The target is a WXG100 family type VII secretion target from Mycobacteriaceae.

Target sequence: MPDKLSVDTDALTQSATKVTRHGDNLHASHTTASTRISGAEGGWAGASGEALANRVAKWNTRTTELVTNIGDHAQGMHTSATGFTTNEQQSGDELREIASQLPNST

Starting binder: DYDEKLFSKLKSAFDAFSVVEKNQKDMVKDLKDFIDDVDDDDDLSDDTKDFLKSIYKDLIKDSKIYLKDVSDLMKDIKKLMKKVKKLIN

Here is the predicted structure of the unmutated complex.
């Protein structure tokens, strides 16, 4: 009973924390790399410069997408950990129509 | 000396992208380890296992696409560094 649910909650919380830290690292690394590549901008010329600029734009777009996806998944993991805790506190009496009212339905 | 300054800036950018690449490779490794841990954990319900593995697999897929973009960008920076290095002699 408590051991099984407690292990699930701890695992979800630990995983959500690690995923959040990876998102923070990605954001910080992106900022650093973006600043440094911009500092080299004056040396980009011709077809090679244009190709590199296009690659940087693609990279920036992918970073935004990945940071968003990391944040969404970390929140989903945190919401699931909260749902397990809430369900345990309400078990026995309150499984009636809660599924339509759970926060992950909003 | 202009060429040396440009080479130094490109190398600084390349090194920063190496950190980006390492960080995302570390994330992929952690997510793969989490999947293995989930599969081996007899205390997790099937629903919890499915949920966690789905999240980890989606993040791995997206991170691998991102890593390809970073790798291609690093290759292009390295090509430009080689061109600039020839100008320095």
């Amino acid at each position: 009973m408590p051991d099984k649910l407690s292990v699930d909650t701890d695992a979800l919380t630990q995983s959500a924390t690690k995923v959040t830290r990876h998102g923070d690292n990605l954001h910080a690394s992106h900022t650093t790399a973006s600043t440094r590549i911009s500092g080299a901008e004056g040396g980009w010329a011709g077809a090679s410069g244009e190709a590199l600029a296009n690659r940087v734009a693609k990279w920036n777009t992918r970073t935004t997408e990945l940071v968003t996806n990391i944040g969404d998944h970390a929140q989903g993991m945190h919401t699931s950990a909260t749902g397990f805790t809430t369900n345990e506190q309400q078990s026995g009496d309150e499984l009636r129509e809660i599924a339509s009212q759970l926060p992950n339905s909003t | 000396d202009y060429d040396e300054k440009l080479f130094s800036k490109l190398k600084s950018a390349f090194d920063a992208f190496s950190v980006v690449e390492k960080n995302q490779k570390d994330m992929v490794k952690d997510l793969k380890d989490f999947i293995d841990d989930v599969d081996d954990d007899d205390d997790l319900s099937d629903d919890t296992k499915d949920f966690l593995k789905s999240i980890y697999k989606d993040l791995i897929k997206d991170s691998k696409i991102y890593l390809k973009d970073v790798s291609d960008l690093m290759k292009d920076i390295k090509k430009l560094m080689k061109k600039v290095k020839k100008l320095i002699n």

Every structure and binding verdict here comes from a computed prediction of the interface, not a measurement.

The A16G+N23K design's predicted affinity sinks far below that of the starting binder, our running best. On the binder's first helix, A16 rests against target T32 and A33, while N23 grazes target H22, N25 and S29. The mutant cannot be placed reliably on the target, and this pairing alone cannot tell us which mutation is responsible.

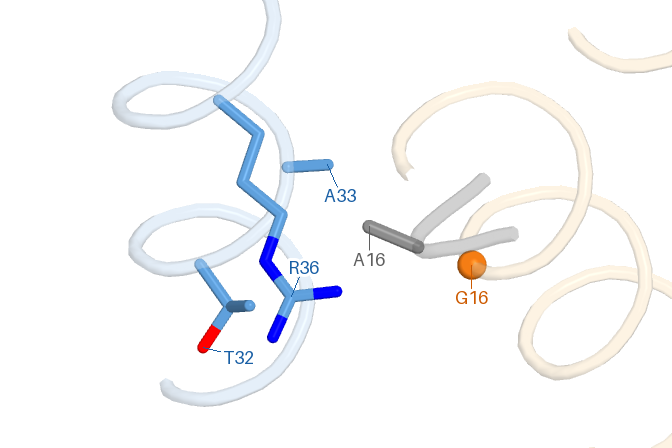
A16G overlaid on the earlier pose, with the old side chain in gray, the new residue in orange and target T32, A33 and R36 in blue. Throughout, dashed lines are the polar contacts of just the one model drawn; the description keeps to bonds found in a majority of the models.

Following L44K, the complex is predicted to bind less well. The binder's loop residue L44 lies against target D8, so lysine might seem to offer a salt bridge. Yet no dependable bound structure emerges, suggesting that leucine's nonpolar packing is worth more here than an opposite charge.

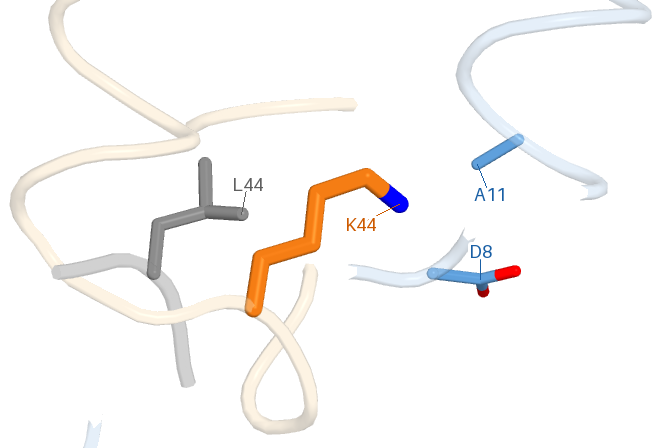
L44K beside target D8 and A11.

Once F17Y is introduced, the modelled interaction weakens. Binder F17 sits among target A33, I37 and W59, whereas the tyrosine version has no clear placement. Its added hydroxyl is probably costly to bury in such a greasy patch.

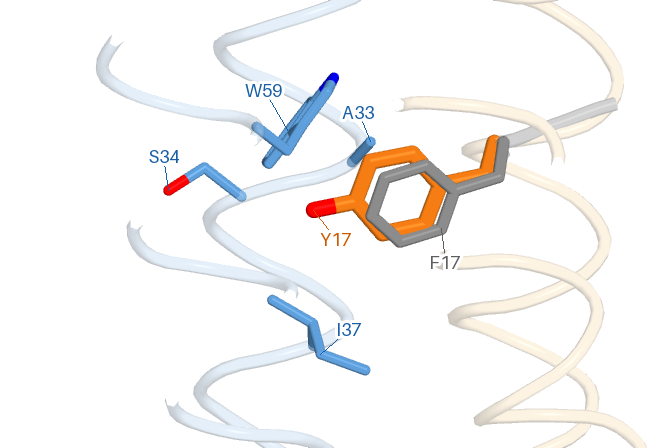
F17Y overlaid on the earlier pose, with target A33, S34, I37 and W59.

The V19A design's computed affinity falls far below the running best. Binder V19 only brushes target S29, and with alanine the binding arrangement becomes uncertain. That marginal contact does not explain so large a loss.

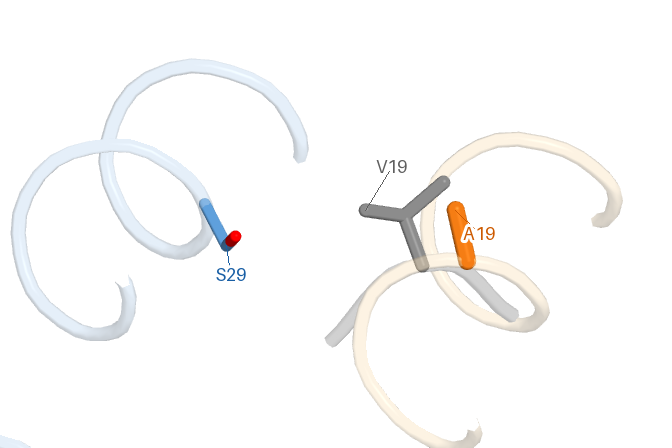
V19A overlaid on the earlier pose, near target S29.

Following A16G+F34L, the complex shows greatly improved predicted binding, and this becomes the running best. Glycine gives up alanine's packing against target T32 and A33, merely skimming A33 and R36. Binder L34 keeps phenylalanine's contact with target K18, and binder L44 gains one with target V7. The smaller leucine may let this end of the binder settle more comfortably, though the pair alone cannot assign credit.

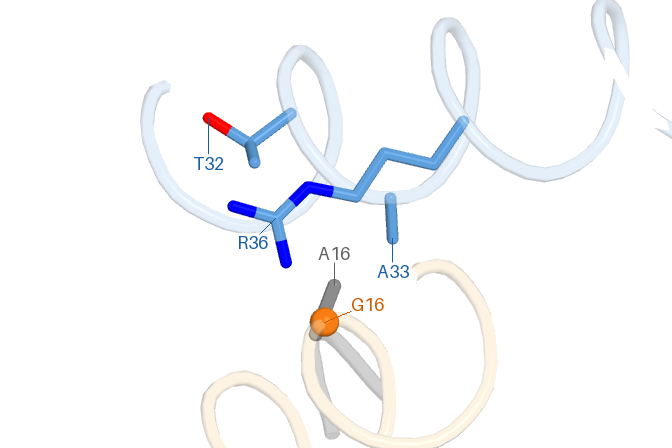
A16G with target T32, A33 and R36.

Once D30H is added, the predicted interaction strengthens, and the mutation joins the running best. Histidine preserves aspartate's hydrogen bond and packing with target H22 and also reaches target K18. Its ring plausibly offers a broader contact surface, outweighing the packing lost elsewhere against target S15, K58 and R62.

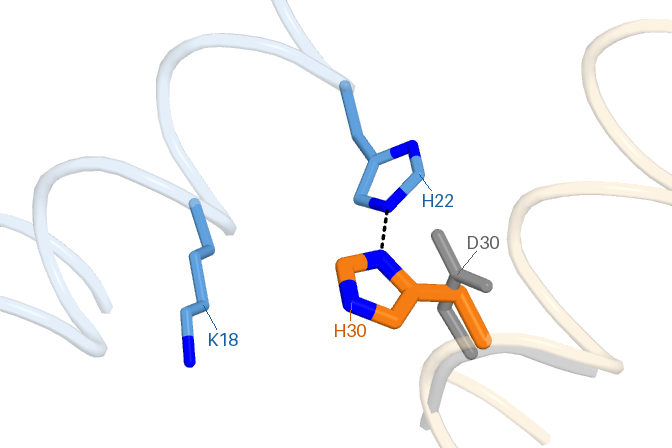
D30H with target K18 and H22.

The L59T design's expected affinity drops below the running best. On the binder's second helix, L59 spans target V19, N69, I70 and H73, but threonine reaches only I70. Binder D58 also loses its hydrogen bond to target N69. Despite new packing elsewhere against target L52, the shorter, more polar side chain seems to leave this site underfilled.

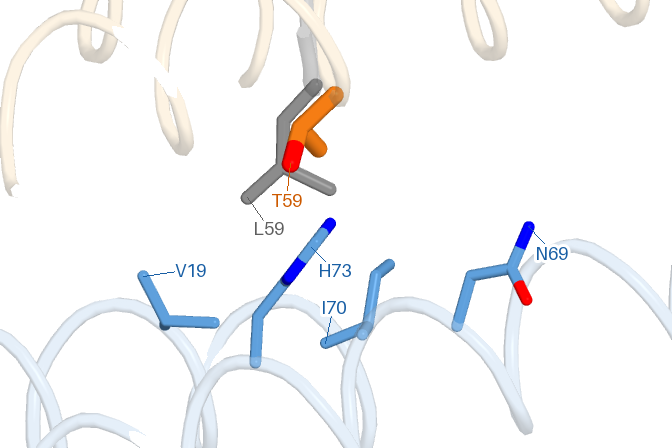
L59T among target V19, N69, I70 and H73.

Following D1S+F17L, predicted binding is essentially unchanged, so neither mutation is kept. Binder position 1 has no lasting target contact either way, and leucine touches target A33, I37 and W59 just as phenylalanine does. Binder K83 loses a hydrogen bond to target S48. Set beside F17Y, this suggests that position 17 needs a nonpolar side chain more than an aromatic one.

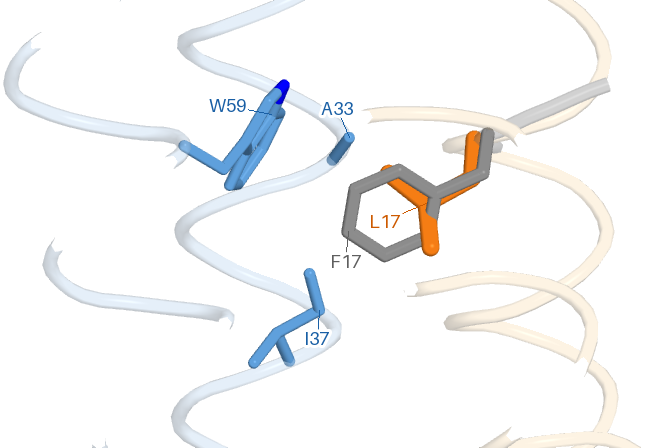
F17L against target A33, I37 and W59.

Once G16A restores the original alanine, the modelled interaction holds about steady, and glycine stays. Alanine packs against target T32, A33 and R36, where glycine makes only glancing contact, but brings no clear benefit. If position 16 is similarly indifferent in the earlier designs, F34L likely drove the large gain and N23K the large loss.

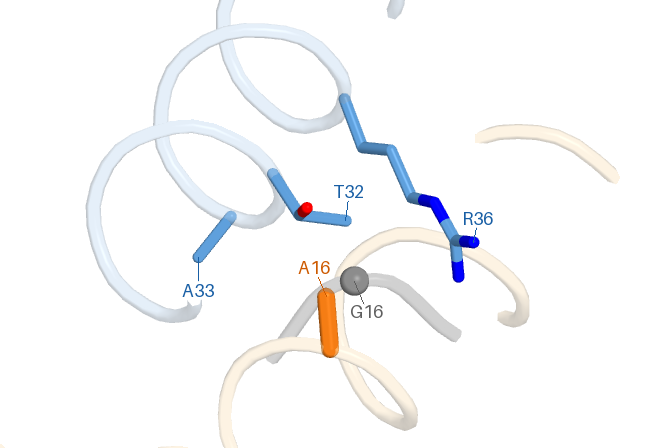
G16A with target T32, A33 and R36.

The H30D+T48V design's predicted affinity lands far below the running best. Aspartate still touches target H22 but loses histidine's hydrogen bond to it and the contact with target K18. Valine stays against target D8, but lacks the hydroxyl that lets binder T48 hydrogen bond there, and no longer meets target L12. The whole binder shifts, shedding contacts with target L26, R36 and G76. Undoing D30H probably accounts for some of the damage, while valine's share is unknown.

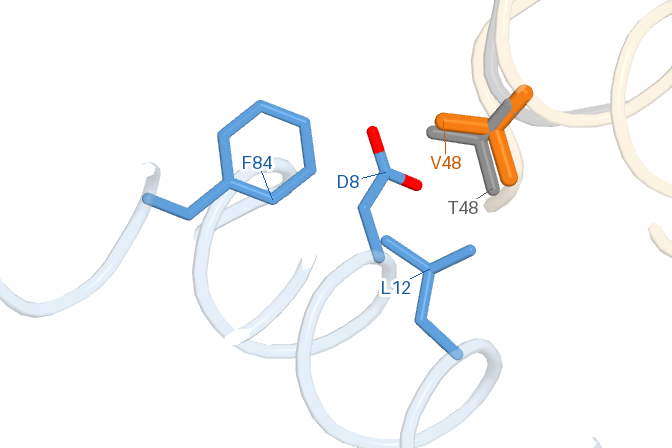
T48V with target D8, L12 and F84.

Following A13W, the complex shows severely impaired binding in the prediction. Binder A13 tucks its methyl group against target R36 and I37, and with tryptophan no convincing complex forms. The likely reason is crowding, since closely packed helices leave little room for a double ring.

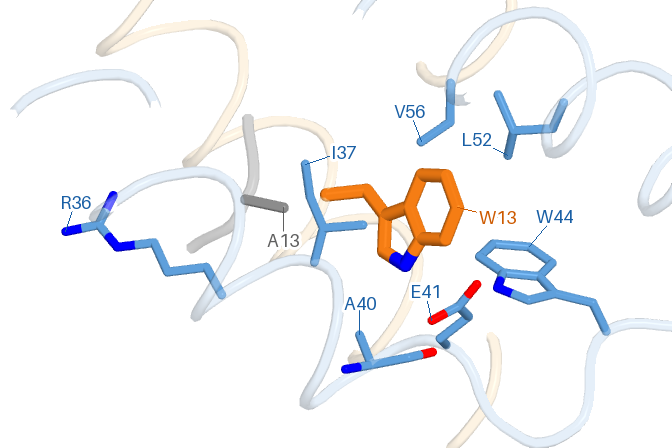
A13W amid target residues including R36, I37, A40 and W44.

Once L34W+D72T is introduced, the computed interaction stays much the same, and the running best stands. Tryptophan keeps leucine's contact with target K18 and adds H22, while binder H30 loses touch with K18. Threonine still lies against target R55 but cannot form aspartate's salt bridge. Both mutations may be harmless, or their effects may cancel.

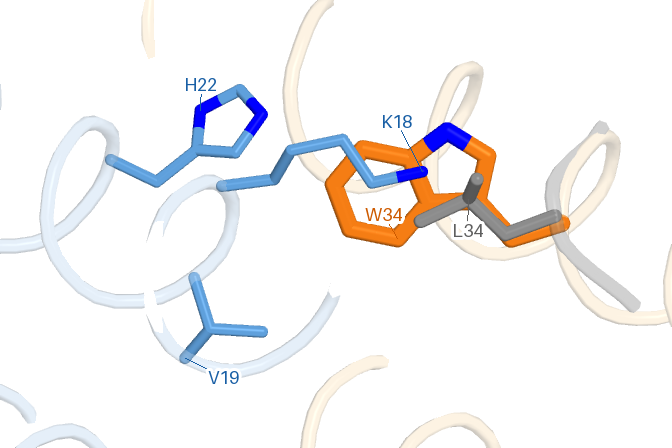
L34W beside target K18, V19 and H22.

The L80V design's predicted affinity stays level with the running best, which keeps its leucine. Both side chains lean on W44 in the target's loop, so the smaller hydrophobic group appears sufficient.

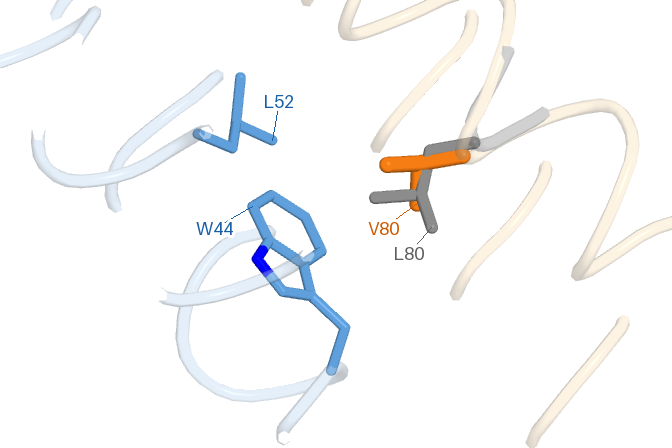
L80V with target W44 and L52.

Following M27V+I55V, the complex is expected to bind more weakly. Binder position 27 keeps target H22 but loses I70, and position 55 keeps target H73 but loses M77. Contacts with target K18, L26 and R36 also slip, although binder I65 gains one with target R62. Valine seems too short to bridge either pair, but the two mutations' costs cannot be separated.

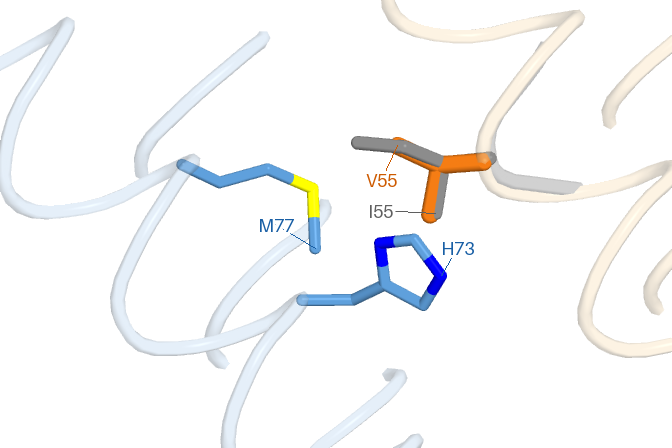
I55V with target H73 and M77.

Once D62E is introduced, the predicted interaction persists largely unaltered, and the mutation is not carried forward. Binder D62 hydrogen bonds to target N69, while the longer glutamate only brushes target L66 and N69. That bond appears dispensable.

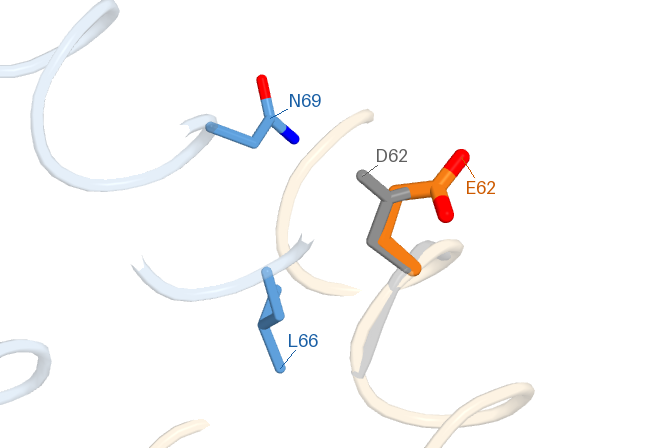
D62E near target L66 and N69.

The K9D design's modelled affinity sinks far below the running best. Binder K9 lies against target A40, and the aspartate version finds no reliable fit. Lysine's long aliphatic stem may provide packing that aspartate cannot, and the reversed charge may also be unwelcome.

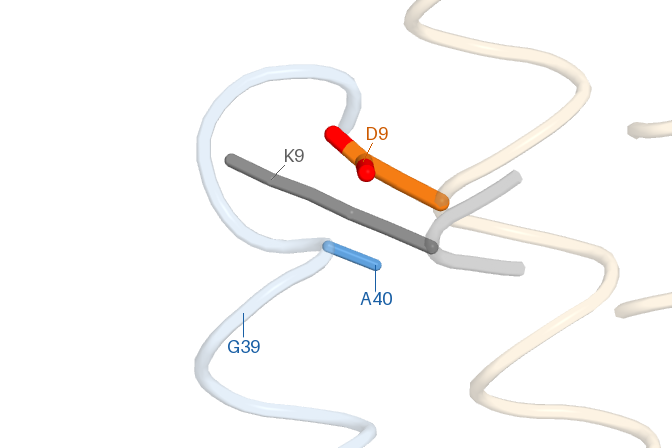
K9D beside target G39 and A40.

The best design overall is A16G+D30H+F34L, which has a confidently modelled interface and is predicted to bind far better than the start.

Final binder: DYDEKLFSKLKSAFDGFSVVEKNQKDMVKHLKDLIDDVDDDDDLSDDTKDFLKSIYKDLIKDSKIYLKDVSDLMKDIKKLMKKVKKLIN

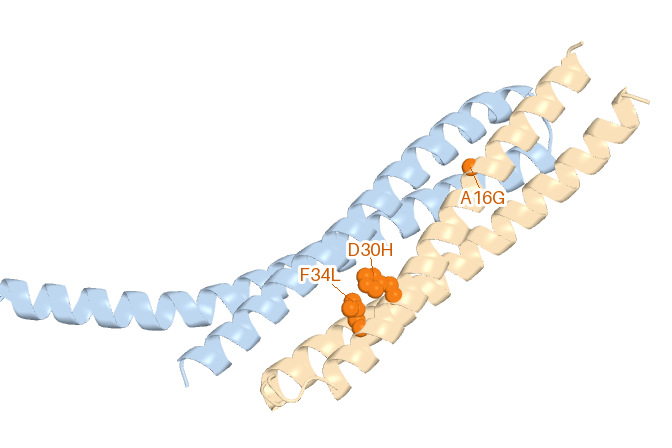
The final complex, with the target in pale blue, the binder in pale orange and A16G, D30H and F34L as orange spheres.

The predictions favor a binder that lays two helices along this target, with side chains sized to each site. On the first helix, that means a small residue at 13, phenylalanine or leucine at 17, and histidine at 30 against target K18 and H22. Leucine appears preferable to phenylalanine at 34, although tryptophan is tolerated alongside D72T, so size alone is not the rule there. Position 16 accepts glycine or alanine.

Further along the binder, the models favor leucine at 44 and 59, and support keeping T48 together with H30, and M27 together with I55. Positions 62 and 80 accept conservative swaps. Binder Y66 hydrogen bonds to target W59 and T63, and binder D69, D72 and D76 form salt bridges to the target's R55, K58 and R62 patch, though none of these is tested alone.

The predictions argue against bulk at binder position 13, a hydroxyl at 17, aspartate at 9, lysine at 44 and a short polar residue at 59. They also disfavor alanine at 19 and probably lysine at 23, even though the original residues there hardly meet the target.